Nanobody designs against auxin-induced protein 15A from Cajanus cajan

Target sequence: MEVPKGCLVVYVGEKMKRFVIPISYLIQPSFQDLLSQAEEEFGYDHPMGGLTIPCSVEVFQDITSTFN

Starting nanobody, numbered sequentially along the chain like the target: QVQLQESGGGLVQAGGSLRLSCAKSGRNFLPYAMGWFRQAPGKEREFVAAIDILRGSTNYADSVKGRFTILRDKGMNTAYLQMNSLEPEDTAVYYCAARRRKSRDELDYDFWGQGTQVTVSS

Structure prediction before any mutation:
Amino acid sequence: MEVPKGCLVVYVGEKMKRFVIPISYLIQPSFQDLLSQAEEEFGYDHPMGGLTIPCSVEVFQDITSTFN
Amino acid sequence: QVQLQESGGGLVQAGGSLRLSCAKSGRNFLPYAMGWFRQAPGKEREFVAAIDILRGSTNYADSVKGRFTILRDKGMNTAYLQMNSLEPEDTAVYYCAARRRKSRDELDYDFWGQGTQVTVSS
């Protein structure tokens, strides 16, 4: 799947649901904390060359819905 | 400079309900967990309830299980404590707390509110 300019792919949760997000999310403090906390808690590797976030899809969507 | 501000406390008759709110402001961060503690006169502060962000797990003191429910908003900027079937023994100052990281001690919180009084009359 083609990824739009200015975006990146992340995989979320145990079922590795694919999301395409703006790169600007990476500078949001709460997103950085989500990534850091998730890696510390779960320690997932990148199975397909994208960013893996082992939190639940619900939590990912809750947090990212507060971004612009 | 993180600030936590409790609200919603007050006087309620036994059997009644209250909902406490805790608003996080100041420096922006995602709490790993938010929780509620309480302290009655002459007693040590005790754990009441907590919610963590990654798993959405809730944990409750045995004395409040089935009566209290902890909730959060989507951004983890507000935590709520729904208190039902209140008893005089629930009378205390209720404190909100937040932590930024997973802790070696689940009761060790980084930030604390100033507290809100809950009084349950007979």

All structures here were computed rather than measured, so every effect on binding is a prediction.

The N28V/R101Y/K102Y variant was dropped, with weaker predicted binding than the starting design. In CDR3, R101 and K102 had formed salt bridges with the target's helical E40 and E41, while N28 in CDR1 had only grazed the target's P29. The variant had no reliable pose. Replacing both positive charges beside an acidic patch was a plausible cause, though the edits were not tested separately.

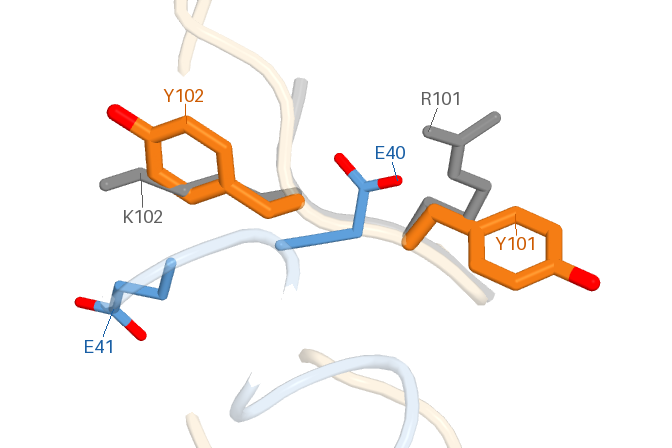
K102Y and R101Y beside the target's E40 and E41, with old side chains in gray, new ones in orange and target residues in blue. The close-ups each come from a single predicted structure, whose polar contacts are dashed; the text follows the consensus of the predictions, so the two can differ.

Engineered into the incumbent, still the starting design, Y32L/L54F/R101E loosened predicted binding. Y32 in CDR1 had rested on the target's Q37 and hydrogen-bonded to E41, and L54 in CDR2 had packed against the target's Q37, A38 and E41. The variant could not be placed with confidence. Leucine cannot supply that hydrogen bond, phenylalanine may have crowded the helix, and glutamate at 101 would face the like-charged E40.

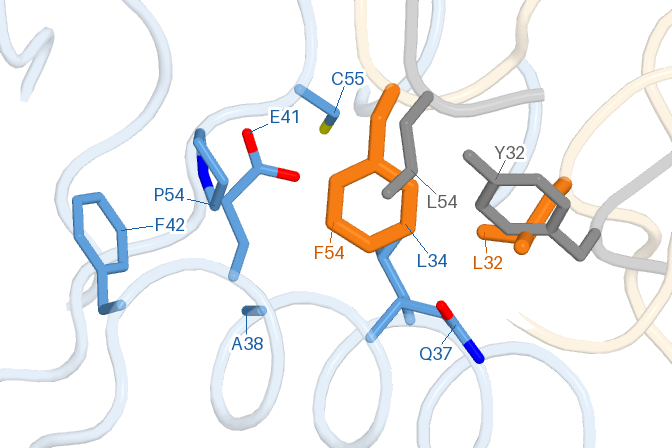
L54F and Y32L near the target's Q37, A38, E41 and F42.

Applied to this binder, N28D/R104D was predicted to be beneficial, and it became the incumbent. D28 settled against the target's P29, which asparagine had only brushed, and the binder's R55 gained packing against the target's E41. Position 104 in CDR3 made no lasting contact as either residue. The closer fit may have helped, but neither edit could be credited alone.

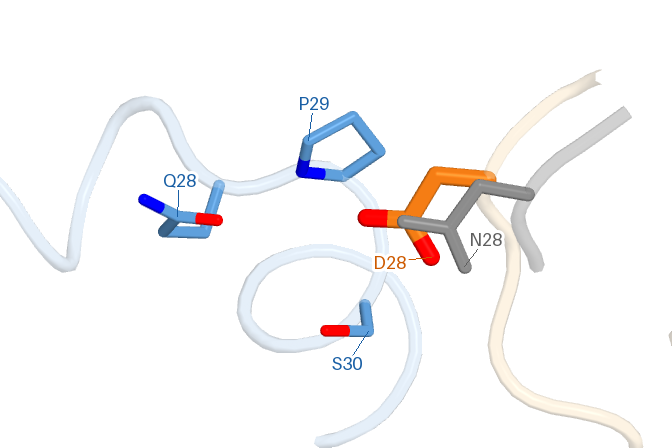
N28D beside the target's Q28, P29 and S30.

With D28V/F29V/P31R, the predicted interaction suffered badly. The edits replaced the aspartate lying on the target's P29 and two CDR1 residues with only glancing contacts, F29 to the target's S30 and D33 and P31 to its Q37. No dependable pose emerged. Such light contacts hardly explained so large a loss, so the phenylalanine and proline may instead have helped shape the loop.

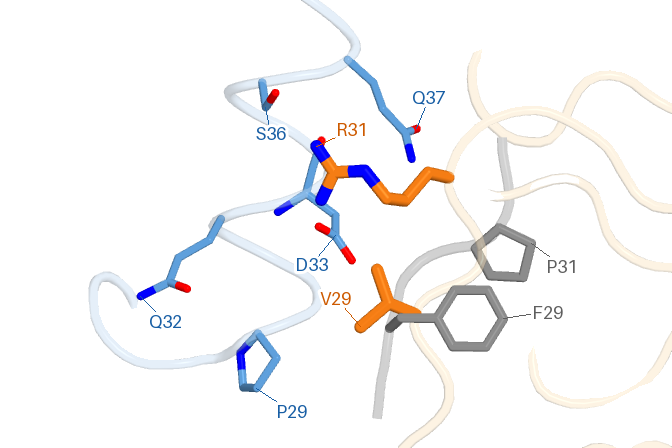
P31R and F29V near the target's P29, D33 and Q37, with the variant laid onto the earlier design's pose.

The L30Y/Y32P/R100S variant was dropped, as it was predicted to bind far worse. L30 in CDR1 had nestled against the target's S30, L34 and I63, with backbone hydrogen bonds to D33 and Q37. R100 in CDR3 had a salt bridge to the target's D33 and a backbone hydrogen bond to Q37. The variant found no convincing pose. Tyrosine may have been too large for the leucine's site, while proline at 32 removed the group that bonded to E41.

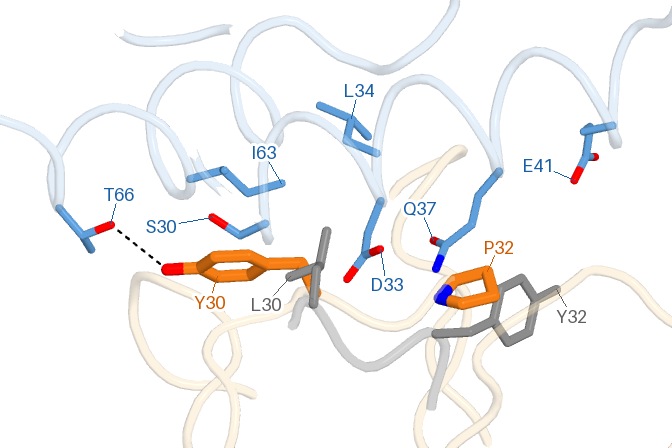
L30Y and Y32P near the target's L34, Q37, E41 and I63.

Built into the incumbent, L30I/Y32F sharply loosened modeled binding and left the pose unresolved. Both edits were conservative. Isoleucine branches closer to the backbone than leucine and may have fitted poorly against the target's L34 and I63. Phenylalanine kept the ring but lacked the hydroxyl for bonding to the target's E41. Either could have been responsible.

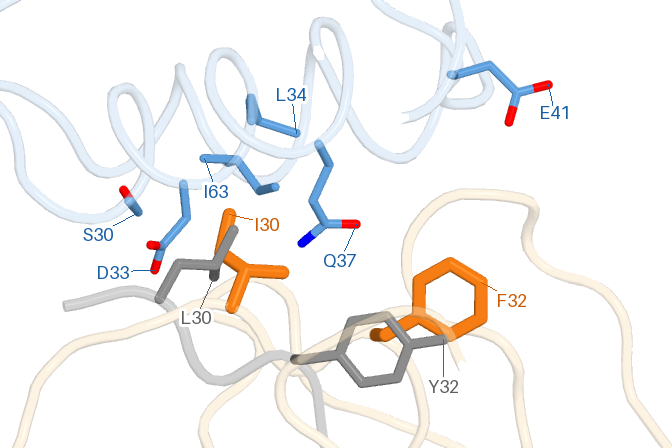
L30I and Y32F near the target's L34, Q37, E41 and I63.

L30Y/K102D was predicted to be highly detrimental to binding. It again put a large ring in the leucine's place, and it swapped the lysine paired with the target's E41 for a negative charge. Crowding and repulsion were both reasonable suspects, but without a trustworthy pose neither could be confirmed.

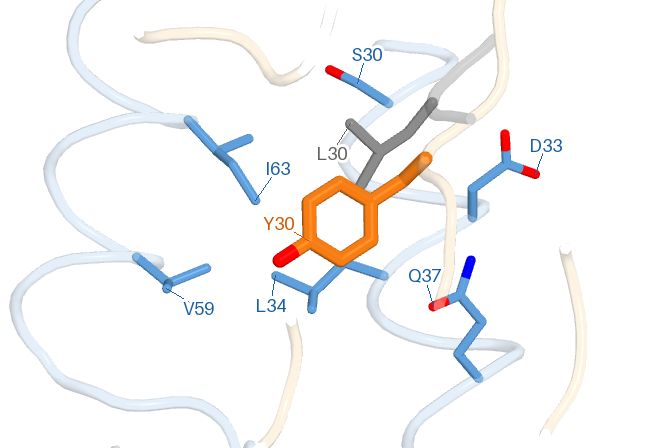
L30Y among the target's S30, D33, L34 and I63.

The modeled interaction between the target and the L30M/P31H/R100Y variant suffered severely, and no clear pose remained. Methionine kept position 30 hydrophobic but lacked leucine's branched shape. Histidine removed the neighboring proline's backbone constraint, and tyrosine gave up R100's charge pairing with the target's D33. Hydrophobicity at 30 was evidently not enough to carry this combination.

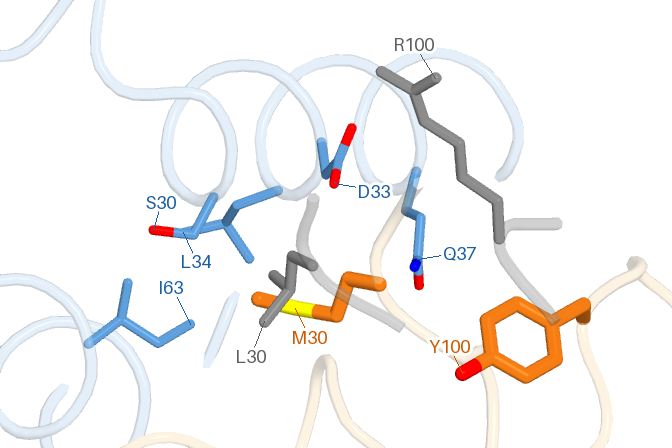
L30M and R100Y near the target's D33, L34, Q37 and I63.

The Y32F/L54T variant was another to drop, with much weaker predicted binding and no credible pose. In the incumbent, L54 lay against the target's Q37, E41 and F42, and the smaller, polar threonine would probably cover that surface less well. Y32F had now appeared in two large losses with different partners, which suggested, without proving, that a polar tip mattered at 32.

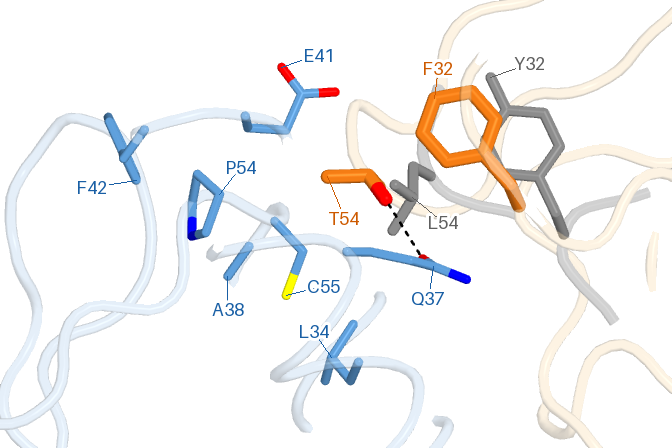
L54T and Y32F near the target's Q37, A38, E41 and F42.

Engineered into the incumbent, L54V/R55K/R100K preserved predicted binding at about the same level and was not carried forward. V54 kept the leucine's contacts and also reached the target's A38. K55 in CDR2 still leaned on the target's E41 but lost the arginine's salt bridge and its contact with F42. K100 lost the bonds to the target's D33 and Q37, only skimming the latter. Those arginine salt bridges therefore seemed dispensable. Valine is close to threonine in size, so this result also hinted that 54 preferred a nonpolar residue.

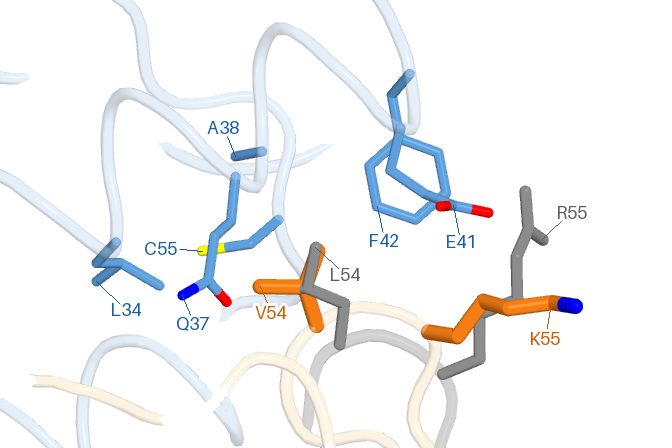
L54V and R55K near the target's Q37, A38, E41 and F42.

Applied to the incumbent, D28L/F29M was expected to be detrimental to binding. L28 only grazed the target's P29 and D33, and M29 only brushed D33. Elsewhere, the binder's L54 gained a backbone hydrogen bond with the target's loop residue S56, and framework M76 met the target's V59 and I63. However, Y32 lost its hydrogen bond to the target's E41, I53 left I63, and R55 stopped packing on E41. The edits appeared to have shifted the whole binder unfavorably.

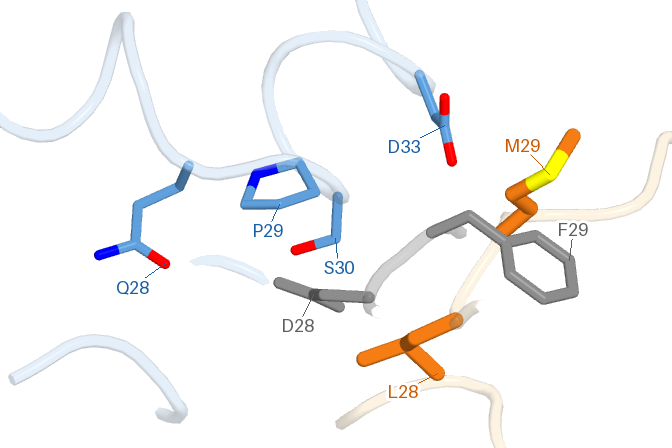
D28L and F29M beside the target's P29, S30 and D33.

Predicted binding suffered greatly with F29L/Y32A/R100N, which could not be positioned reliably. Alanine removed the side chain that had covered the target's Q37 and bonded to E41, asparagine removed the charge facing D33, and leucine replaced the lightly contacting F29. Since the R100 salt bridge had already been lost once without harm, the CDR1 edits seemed the likelier cause.

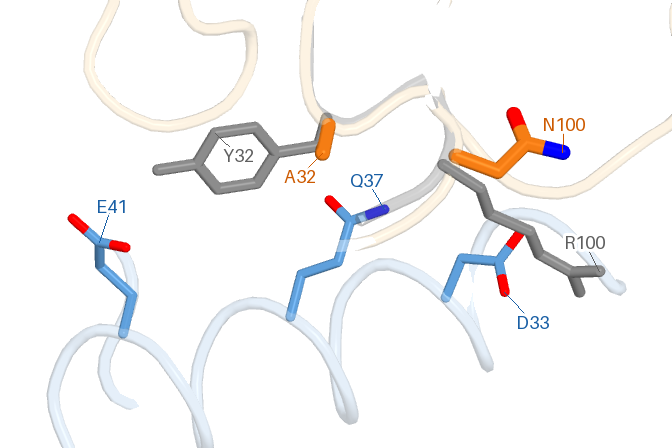
R100N and Y32A near the target's D33, Q37 and E41, with the variant laid onto the earlier design's pose.

The D28V/F29A/R55S variant was dropped for weaker predicted binding. V28 and A29 made only passing contact with the target's D33, and S55 left the target's E41 and F42 to hover near S56 and V59. The binder's L54 picked up the target's C55 and the backbone of S56, while Y32 switched its hydrogen bond from E41 to E40. Both L30 and I53 lost the target's I63, suggesting a slide away from that hydrophobic contact.

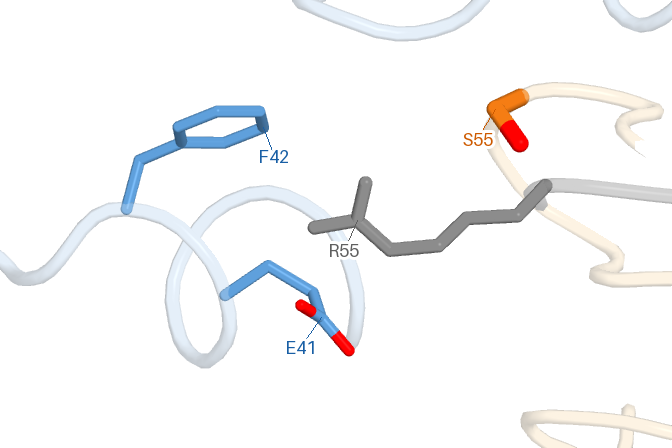
R55S beside the target's E41 and F42.

Introduced into the incumbent, D28V/R100F loosened predicted binding. V28 only skimmed the target's P29 and D33, and F100 held no lasting contact. Again Y32 moved from the target's E41 to E40, I53 lost I63, and L54 gained the target's C55 and S56, this time leaving E41. A similar shift had accompanied every modeled pose with a hydrophobic residue at 28, suggesting that aspartate helped keep the binder in register.

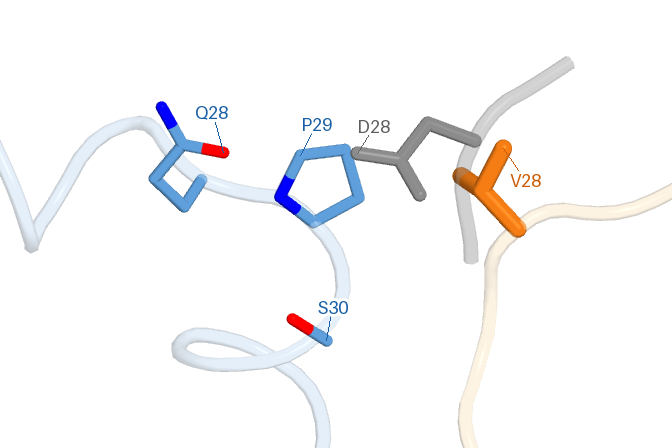
D28V beside the target's Q28, P29 and S30.

Applied to this binder, L30Y/P31R/R100L was predicted to be strongly detrimental, and it yielded no dependable pose. It disturbed the leucine lying on the target's L34 and I63, the adjacent proline, and the arginine paired with the target's D33. Every design altering L30 or P31 had now fared far worse, though always with other edits present.

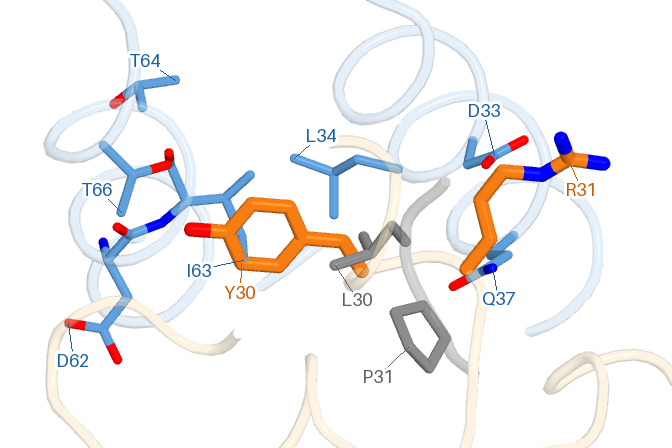
L30Y and P31R near the target's D33, L34, Q37 and I63, with the variant laid onto the earlier design's pose.

The predicted interaction between the target and the Y32R/R55K/G56E variant benefited, making it the new incumbent. R32 kept tyrosine's packing on the target's Q37, added packing on E41, and replaced the hydrogen bond with salt bridges to E40 and E41. A long, positive side chain plausibly suited this acidic stretch. K55 kept only its packing on E41, while K102 gained contact with E40. In CDR2, where G56 had held no lasting contact, E56 hydrogen-bonded to the target's S56 and rested on V59, although it sat near the like-charged E58. R55K had earlier been part of a neutral design, so the other two edits were the likelier contributors.

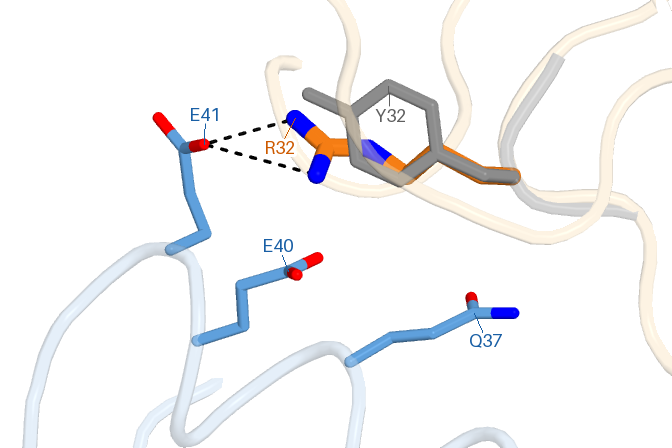
Y32R beside the target's Q37, E40 and E41.

The D52K/L54I/R100K variant was a keeper, predicted to bind better than the incumbent. I54 retained the target's Q37, E41 and F42 but not A38. Position 52 in CDR2 had no steady contact before or after, K100 gave up the bonds to the target's D33 and Q37, and both R32 and K102 lost their salt bridges to E41. The contacts did not explain the gain. Turning a negative charge positive near an acidic surface might have helped at longer range.

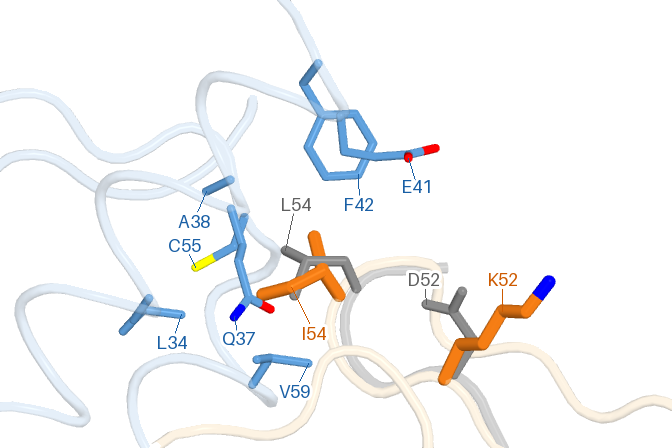
L54I and D52K near the target's Q37, A38, E41 and F42.

That design was the best overall, carrying N28D/Y32R/D52K/L54I/R55K/G56E/R100K/R104D. It was predicted to bind far better than the start, with moderate confidence in the modeled interface.

Final sequence: QVQLQESGGGLVQAGGSLRLSCAKSGRDFLPRAMGWFRQAPGKEREFVAAIKIIKESTNYADSVKGRFTILRDKGMNTAYLQMNSLEPEDTAVYYCAARKRKSDDELDYDFWGQGTQVTVSS

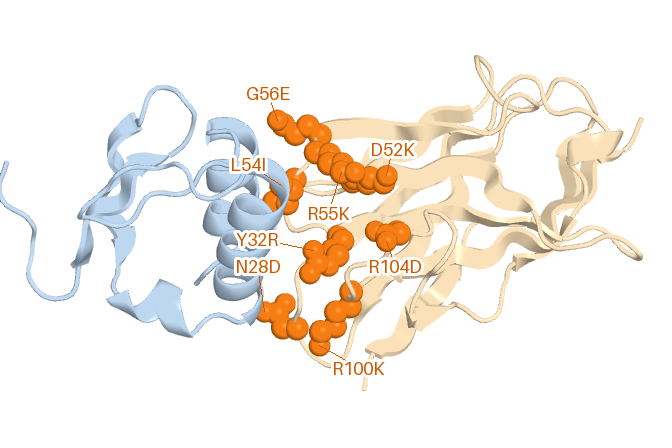
The whole final complex, with the target pale blue, the binder pale orange and side chains that differ from the start shown as orange spheres.

The predictions favored a binder that combined aliphatic packing on the target's helices with positive charge beside E40 and E41. The binder's L30 lay against the target's S30, D33, L34 and I63, with backbone hydrogen bonds to D33 and Q37, and I53 covered V59 and I63. Position 54 accepted leucine, valine or isoleucine against the target's Q37, E41 and F42. Position 32 suited a long side chain able to bond to glutamate, with arginine in the best design, supported by lysines at 55 and 102. At the edges, the binder's D28 lay on the target's P29, its E56 met the target's S56 and V59, and the unedited framework residues R72 and K74 engaged the target's D62.

The predictions disfavored designs that replaced F29, L30 or P31, put a hydrophobic residue at 28 or a nonpolar one at 32, used phenylalanine or threonine at 54, or removed the positive charge at 55 or 100 through 102. Because edits always came in groups, these were patterns rather than isolated effects. Individual salt bridges appeared negotiable, since lysine served at 55 and 100 without them, whereas every design that pulled I53 off the target's I63 was predicted to bind worse.